Target, a bacterial hydrogenase maturation protease: MILIIAYGNSLRRDDGAGLVLAEVLERVWKDRRLEVHLESVHQLTPELAETIAGEQVSAVVFVDTRVVDPGVDNLKVQTRPLPPPENPSASMGHHVSPEVLMAYARYLYHKTPPAWLVTAPGVDFDHGEGLSQVALHALSGVPDFLRSLPCDWPLGPSRE

Starting minibinder: MSERLTAAQREQLRKLLRKALEKLRAAEKRRAEGGGDPEQIERVISFWEKLIEVVRQDLRSGQ

Co-folded model of the target and the binder:
């Protein structure tokens, strides 16, 4: 099973772009007959580490918005592998990030599924609903994004 | 093959334990005040309790 964890505030325009991107990925993977589960949250919370550590979880895909300057930055959906989980530290208690969740899953539950961060570009974070044209255009590129990846992604081994 | 903890690792675990206790107390306060999702609050509390338990066990083992 692919576990998708999407986070962001849909009431701050493009801060919800990761939530929409995750719905698109979920639909594509369900259409491919893959087992997938989507967790959509406003912010990451530490108890998600137990969900990550589930016996059925073969890969974790975190989905967020990336703040971009459209004049200079890449405006496409991007992915990177997460680094190997670190040992827990006190700084992890201040802010829950994908890396922190993977560290907790390893430390508490002895589970280290492959993990990825996928980001949609965002340019507008004012109050309100709805995505900018930059974010919407990037989401229309999801088929090309997926074609650029190994055919077994995200279930294959992480790349360096 | 040793499970021994270095002095730096022990200090990091003590700091983590202190933070986890702080976070548990904060979550218990949220539960008492209400206004959030009670099932999620209980899962958060259970998470911090588990982390505290495991860290205490590691510190006691002298690792």
């Amino acid at each position: 099973m692919i576990l998708i964890i999407a986070y962001g505030n849909s009431l701050r325009r493009d801060d919800g772009a990761g939530l929409v991107l995750a719905e698109v990925l979920e639909r594509v993977w369900k259409d491919r007959r893959l087992e997938v589960h989507l967790e959509s949250v406003h912010q990451l919370t530490p108890e998600l580490a137990e969900t990550i550590a589930g016996e059925q979880v073969s890969a974790v895909v975190f989905v967020d918005t990336r703040v971009v300057d459209p004049g200079v930055d890449n405006l496409k959906v991007q992915t990177r592998p997460l680094p190997p989980p670190e040992n827990p530290s006190a700084s992890m208690g201040h802010h829950v990030s994908p890396e922190v969740l993977m560290a907790y899953a390893r430390y508490l539950y002895h589970k280290t599924p492959p993990a990825w961060l996928v980001t949609a570009p965002g340019v507008d974070f004012d109050h309100g609903e709805g995505l900018s044209q930059v974010a919407l255009h990037a989401l229309s590129g999801v088929p090309d994004f997926l074609r650029s990846l190994p055919c077994d992604w995200p279930l294959g081994p992480s790349r360096e | 093959m040793s499970e021994r903890l270095t002095a730096a690792q022990r200090e990091q675990l003590r700091k983590l334990l202190r933070k986890a206790l702080e976070k548990l107390r904060a979550a218990e306060k949220r539960r008492a005040e209400g206004g959030g999702d009670p099932e999620q609050i209980e899962r958060v509390i259970s998470f911090w309790e588990k982390l505290i338990e495991v860290v205490r066990q590691d510190l006691r083992s002298g690792q």

All structures here are computed rather than measured, so every effect on binding is a prediction.

Step 1. What do L13F and L16K do together, when binder L13 only grazes target Y107 and binder L16 rests on target loop residues P88 and S89?

Result: The pair scores far below the starting design, which remains the incumbent. No reliable pose emerges. A charge in place of a packing leucine may be costly, but the two edits cannot be separated.

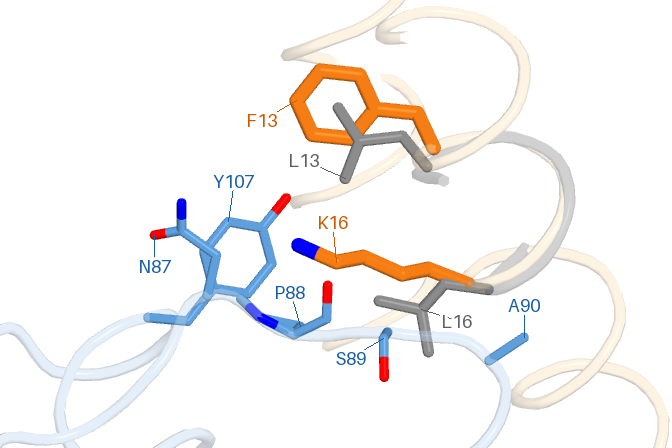
L16K and L13F on the earlier pose, with old side chains gray, new ones orange, and target residues including P88, S89 and Y107 blue. Dashes in these pictures mark polar contacts in a single prediction; the text counts only contacts that most of the models share.

Step 2. What if L16F puts an aromatic ring where the leucine meets target P88 and S89?

Result: The modelled interaction is about unchanged, and leucine stays. F16 keeps both contacts and reaches target M92, while binder Q12 and K19 pick up target S89 and M92, respectively. The added contacts bring no clear benefit.

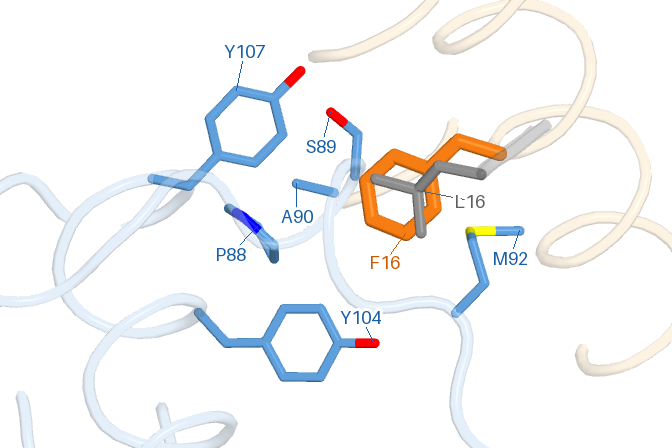
L16F beside target P88, S89 and M92.

Step 3. How does L16T fare, with a small polar residue replacing the same leucine against target P88 and S89?

Result: It scores far below the incumbent, and the binder cannot be placed with confidence. Since phenylalanine is tolerated, this position probably needs a sizeable nonpolar side chain. Threonine is also less suited to a helix.

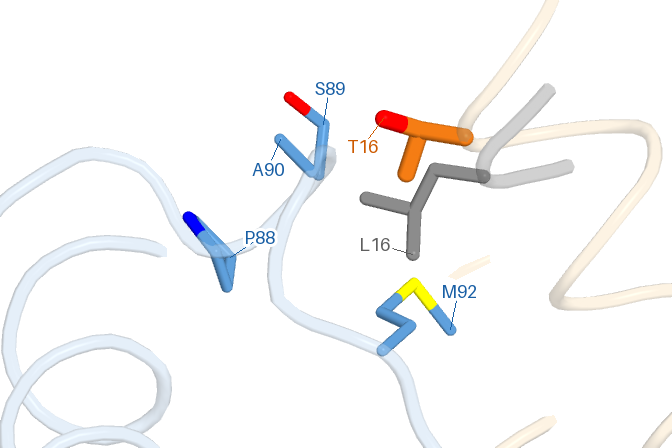
L16T near target P88, S89, A90 and M92.

Step 4. Binder F47 lies against target P46, E47, Y104 and L108, and binder D58 hydrogen-bonds to target Y107. What follows from F47Y with D58E?

Result: The modelled interaction gets much weaker, with no dependable pose. The added hydroxyl may fit poorly in a largely nonpolar patch, or the longer acid may miss the hydrogen bond.

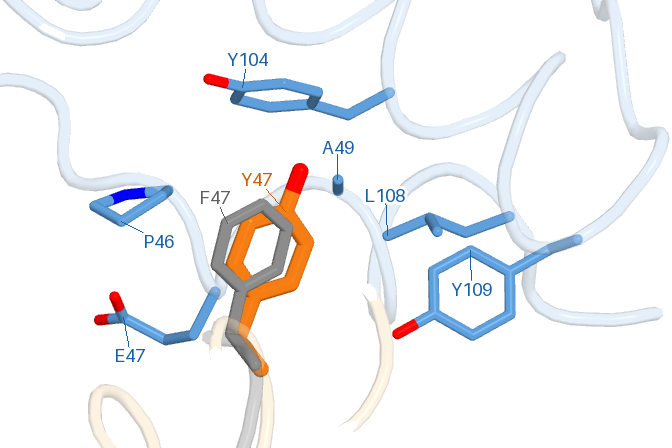
F47Y on the earlier pose, among target P46, E47, Y104 and L108.

Step 5. What about F47K alone, trading the ring that touches target P46, E47, Y104 and L108 for a flexible, charged chain?

Result: This variant scores far below the incumbent and finds no convincing placement. Even with acidic target E47 nearby, lysine probably cannot replace the ring's broad nonpolar surface.

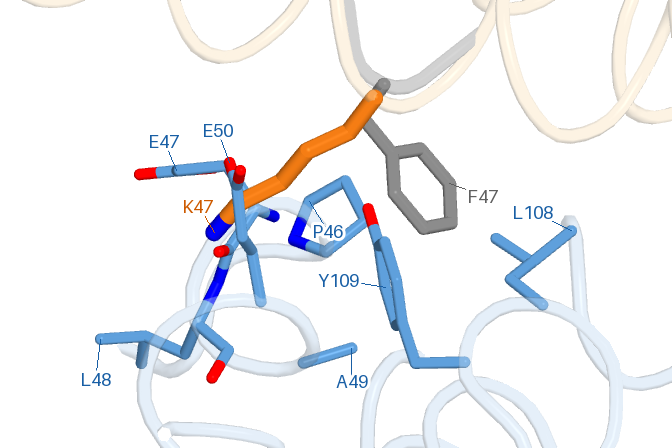
F47K on the earlier pose, near target P46, E47, E50 and L108.

Step 6. Binder L13, in the first helix, hardly reaches target Y107. What does shortening it with L13V do?

Result: The modelled interaction gets weaker. V13 has no lasting contact with the target. So little contact is lost that the cause may lie within the binder, where leucine could support the helix better than beta-branched valine.

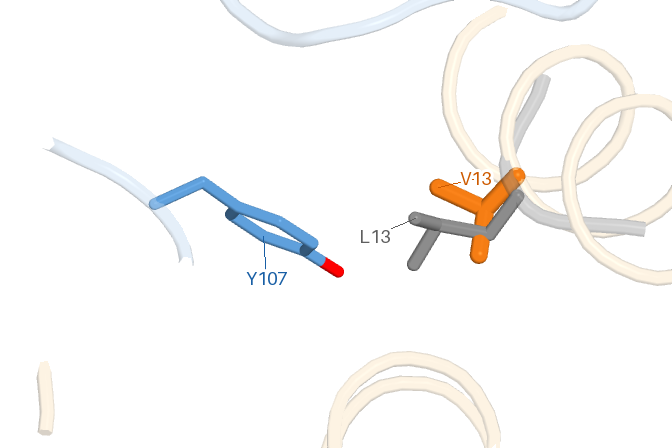
L13V with target Y107.

Step 7. What happens when K50L removes the charge from a second-helix residue that leans on target L108?

Result: The design scores far below the incumbent, and its pose is uncertain. Leucine against leucine looks chemically reasonable, so the contacts do not explain this loss.

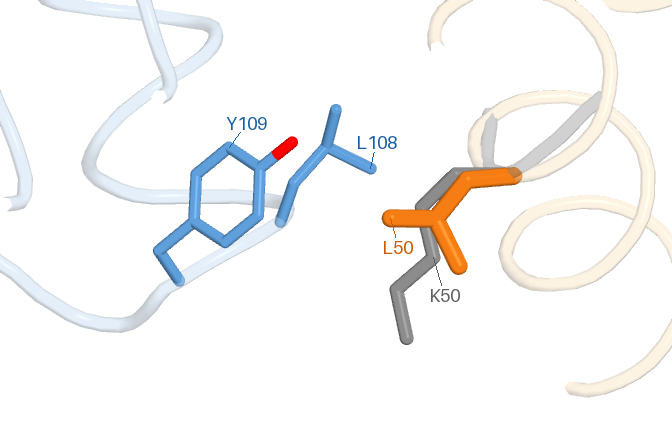
K50L on the earlier pose, beside target L108 and Y109.

Step 8. Binder V55 sits against target Y107. How does the much bulkier V55W compare?

Result: A much weaker modelled interaction follows, without a trustworthy pose. Tryptophan may be too large for the space beside the target tyrosine.

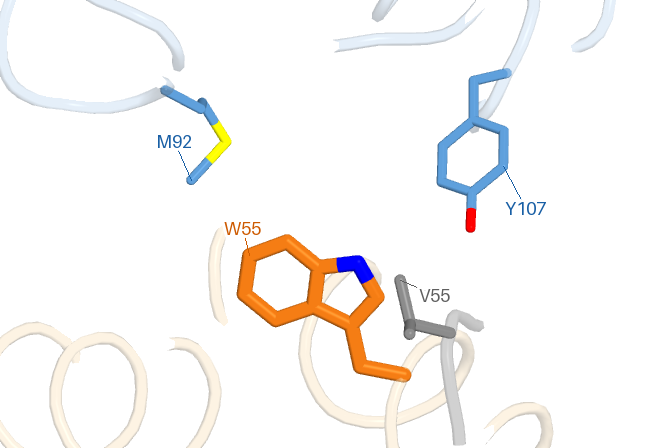
V55W near target M92 and Y107.

Step 9. What comes of M1F, at the binder's N-terminal loop, where methionine makes no consistent target contact?

Result: It scores above the incumbent and is carried forward. F1 has no consistent contact either, but the interface shifts. Binder Q12 hydrogen-bonds to the backbone of target A90, binder K15 settles against that alanine, and binder D58 adds packing with target Y107, while binder L16 leaves target P88. The benefit seems indirect, by a route the contacts do not reveal.

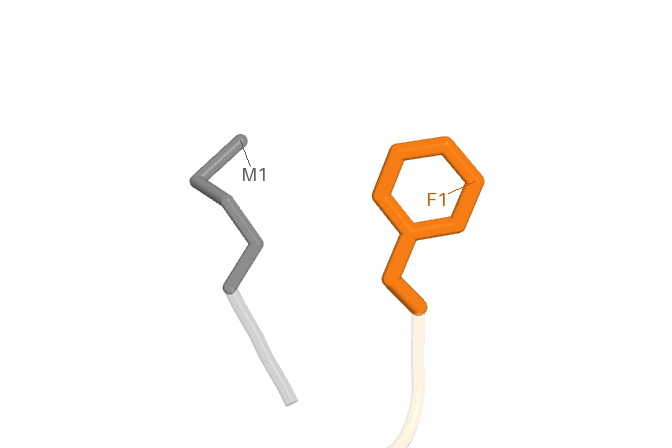
M1F with the old binder laid onto the new pose and no target residue close enough to draw.

Step 10. Binder W48 lies on target P46. What does W48Y, a smaller aromatic, do there?

Result: The modelled interaction gets stronger, and Y48 joins the incumbent. Tyrosine touches the same proline, so the contacts alone do not account for the gain. Aromatic faces pair well with proline, and the smaller ring may fit more easily.

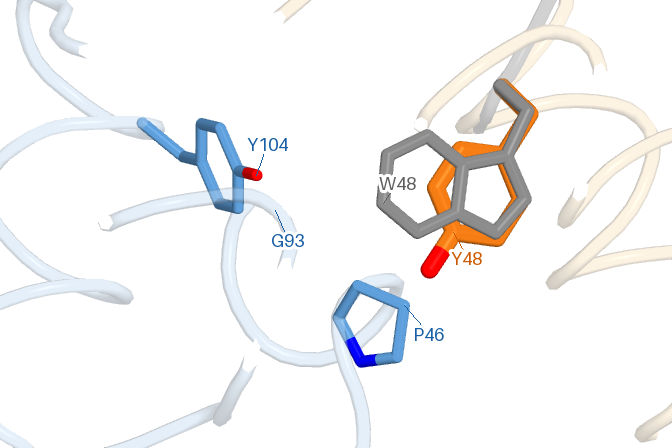
W48Y with target P46, G93 and Y104.

Step 11. How do V44K and V55I fare together, given that binder V44 just brushes target E47 and binder V55 rests on target Y107?

Result: The pair scores above the incumbent, and both edits are kept. K44 lies against target E47 and forms a salt bridge with it, while I55 stays on target Y107. Binder Q40 loses its hydrogen bond to target E47, and binder Y48 eases off target P46. Charge pairing, slightly fuller nonpolar packing or both could be responsible.

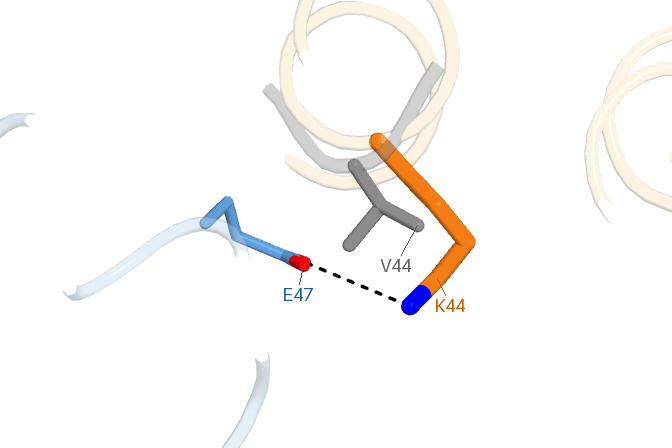
V44K beside target E47.

Step 12. In the incumbent, binder F1 now touches target N87 and P88, and binder L16 touches target M92. What do F1R and L16Y do?

Result: The modelled interaction becomes much weaker. R1 has no stable target contact, while Y16 meets target S89 and M92 and hydrogen-bonds to the S89 backbone. Binder K50 and L51 gain target Y109 and M92, respectively, but binder Q12, L13 and K15 lose contacts with target P88 or A90. That looser hold on the loop may outweigh the gains, and either edit could cause it.

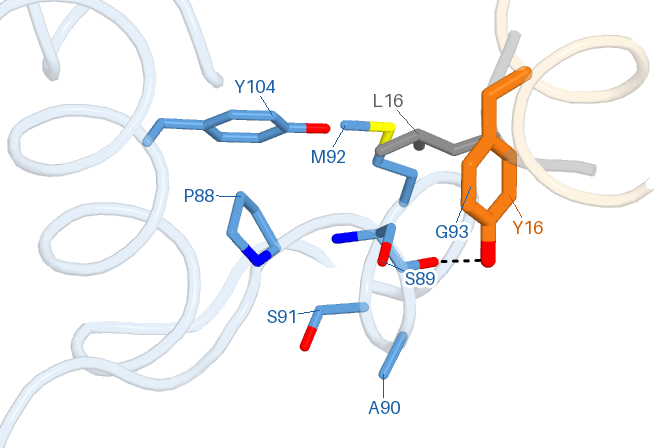
L16Y along the target loop, including S89, A90 and M92.

Step 13. Binder L13 now rests on target P88, while binder A27 has no regular target partner. What is the effect of L13F with A27N?

Result: The variant scores far below the incumbent, with no reliable pose. Phenylalanine may crowd the target loop, or asparagine may destabilize the first helix. As in step 1, a second edit prevents blaming L13F alone.

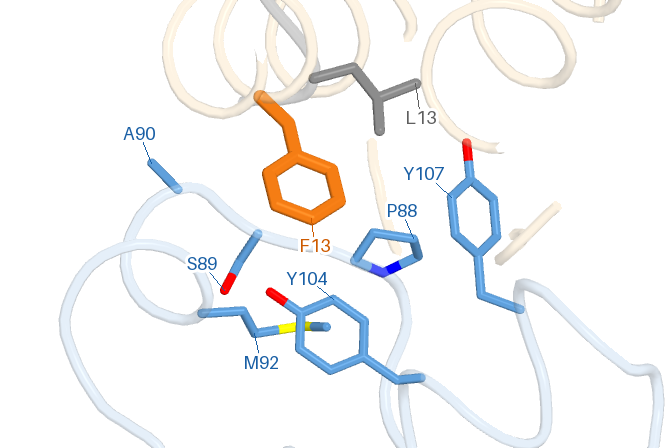
L13F on the earlier pose, near target P88, M92 and Y107.

Step 14. What if R43E reverses the charge of the binder arginine lying against target E47?

Result: The modelled interaction gets far weaker, and no placement is convincing. Repulsion between the two glutamates is a likely cause.

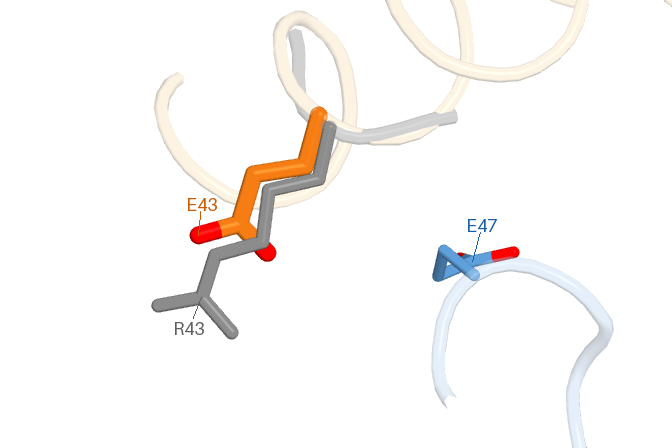
R43E on the earlier pose, next to target E47.

Step 15. Binder L16 meets target M92, and binder F47 meets target P46, E47, Y104 and L108. How does L16Y with F47V compare?

Result: It scores far below the incumbent and has no dependable pose. Valine probably leaves much of the ring's space empty, though L16Y, also present in step 12, may contribute.

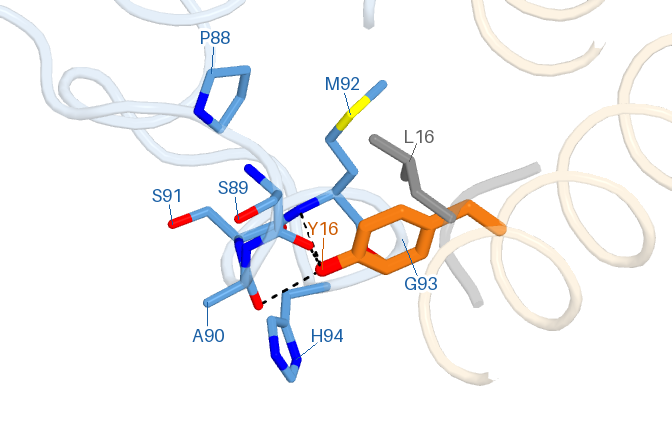
L16Y near target S89, M92 and H94.

Step 16. What does K44I do to the design, replacing the lysine that lies against target E47 and pairs with its charge?

Result: The two designs score about level, so K44 stays. I44 still touches target E47. Binder Q40 hydrogen-bonds to target T45 and E47, binder Y48 returns to target P46, and binder K19 loses target H94. The salt bridge appears dispensable, perhaps because the gained contacts compensate.

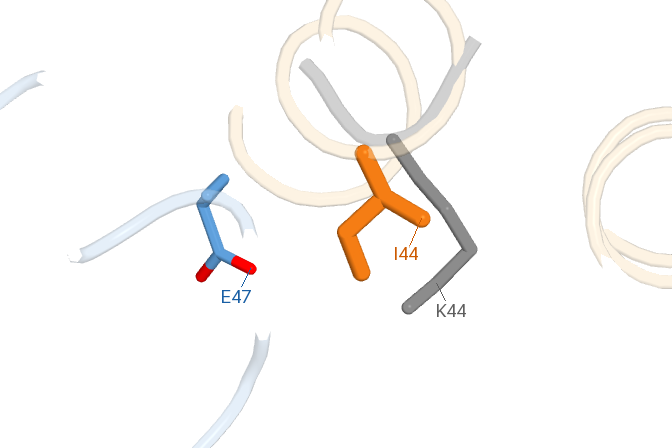
K44I beside target E47.

Step 17. Binder Q9, in the first helix, only skims target N87. What does Q9F bring?

Result: The modelled interaction holds roughly steady, and the edit is not kept. F9 lies against target N87 and P88, but extra packing at this end of the loop seems to add little.

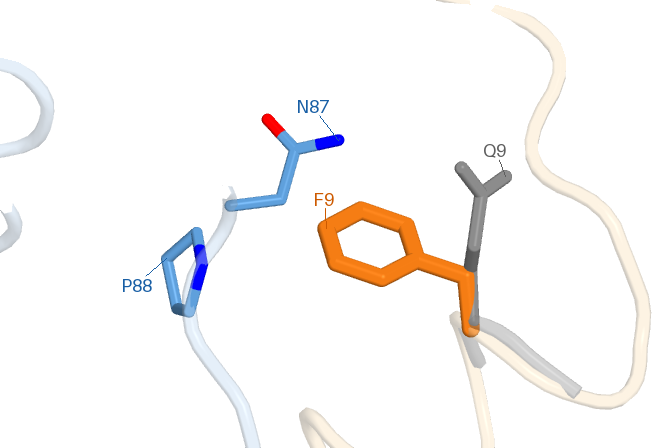
Q9F with target N87 and P88.

Step 18. What about K15I with F47W, where binder K15 touches target A90 and binder F47 touches target P46, E47, Y104 and L108?

Result: Together they score below the incumbent. Both positions keep their partners, and W47 adds a hydrogen bond to target Y109. Binder K50 also reaches that tyrosine, and binder R43 forms a salt bridge with target E50. These gains do not explain the decline, which might reflect a strained larger ring or the loss of the lysine.

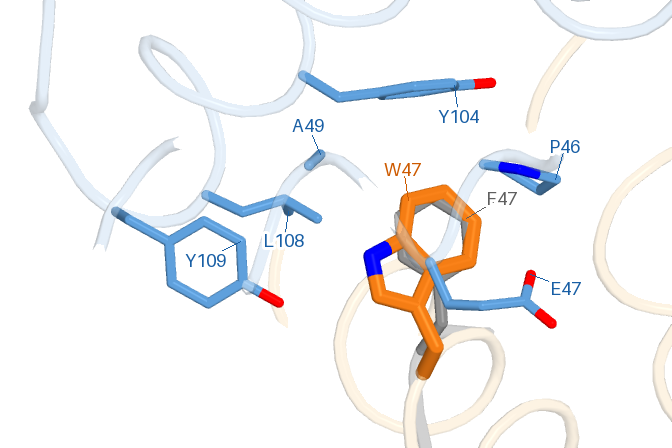
F47W among target P46, E47, Y104, L108 and Y109.

Step 19. Binder Y48 makes only glancing contact with target P46. What happens with Y48L?

Result: The modelled interaction gets much weaker. L48 has no persistent target contact, binder L13 loses target P88, and binder K19 loses target G93 and H94. An aromatic ring here may help position the first helix against the target loop.

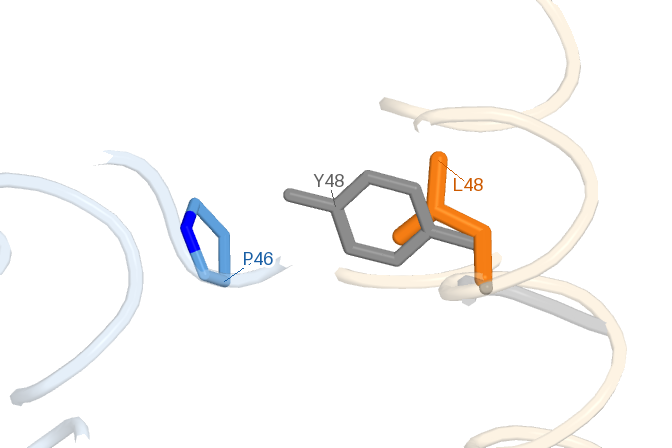
Y48L near target P46.

The best design is the incumbent from step 11. It carries M1F, V44K, W48Y and V55I, scores far above the start, and has a confidently predicted interface.

Final sequence: FSERLTAAQREQLRKLLRKALEKLRAAEKRRAEGGGDPEQIERKISFYEKLIEVIRQDLRSGQ

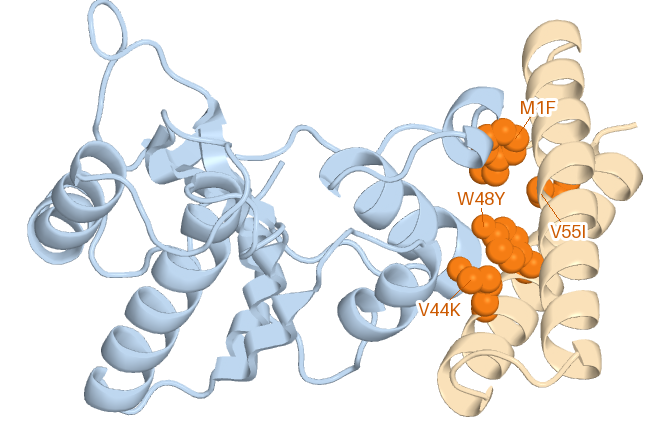
The whole final complex, with the target pale blue, the binder pale orange, and side chains that differ from the start as orange spheres.

What does this target want from a binder? The predictions favor a second helix that lays nonpolar F47, L51, V54 and I55 across the patch formed by target P46, Y104, Y107 and L108. Phenylalanine is the best supported choice at binder position 47, with tyrosine at 48, lysine at 50 and a modest branched side chain at 55. Binder D58 supplies a hydrogen bond to target Y107. Opposite target E47, arginine is favored at binder position 43, while 44 accepts lysine or isoleucine.

Along the target loop from N87 to H94, the predictions favor phenylalanine at binder position 1, leucine at 13 and leucine or phenylalanine at 16, with binder Q12, K15 and K19 adding contacts. They argue against threonine at 16, valine at 13, an acid at 43, lysine at 47, leucine at 48 or 50, and tryptophan at 55. Extra contacts alone do not ensure a stronger modelled interaction, and a residue that scarcely reaches the target can still matter greatly.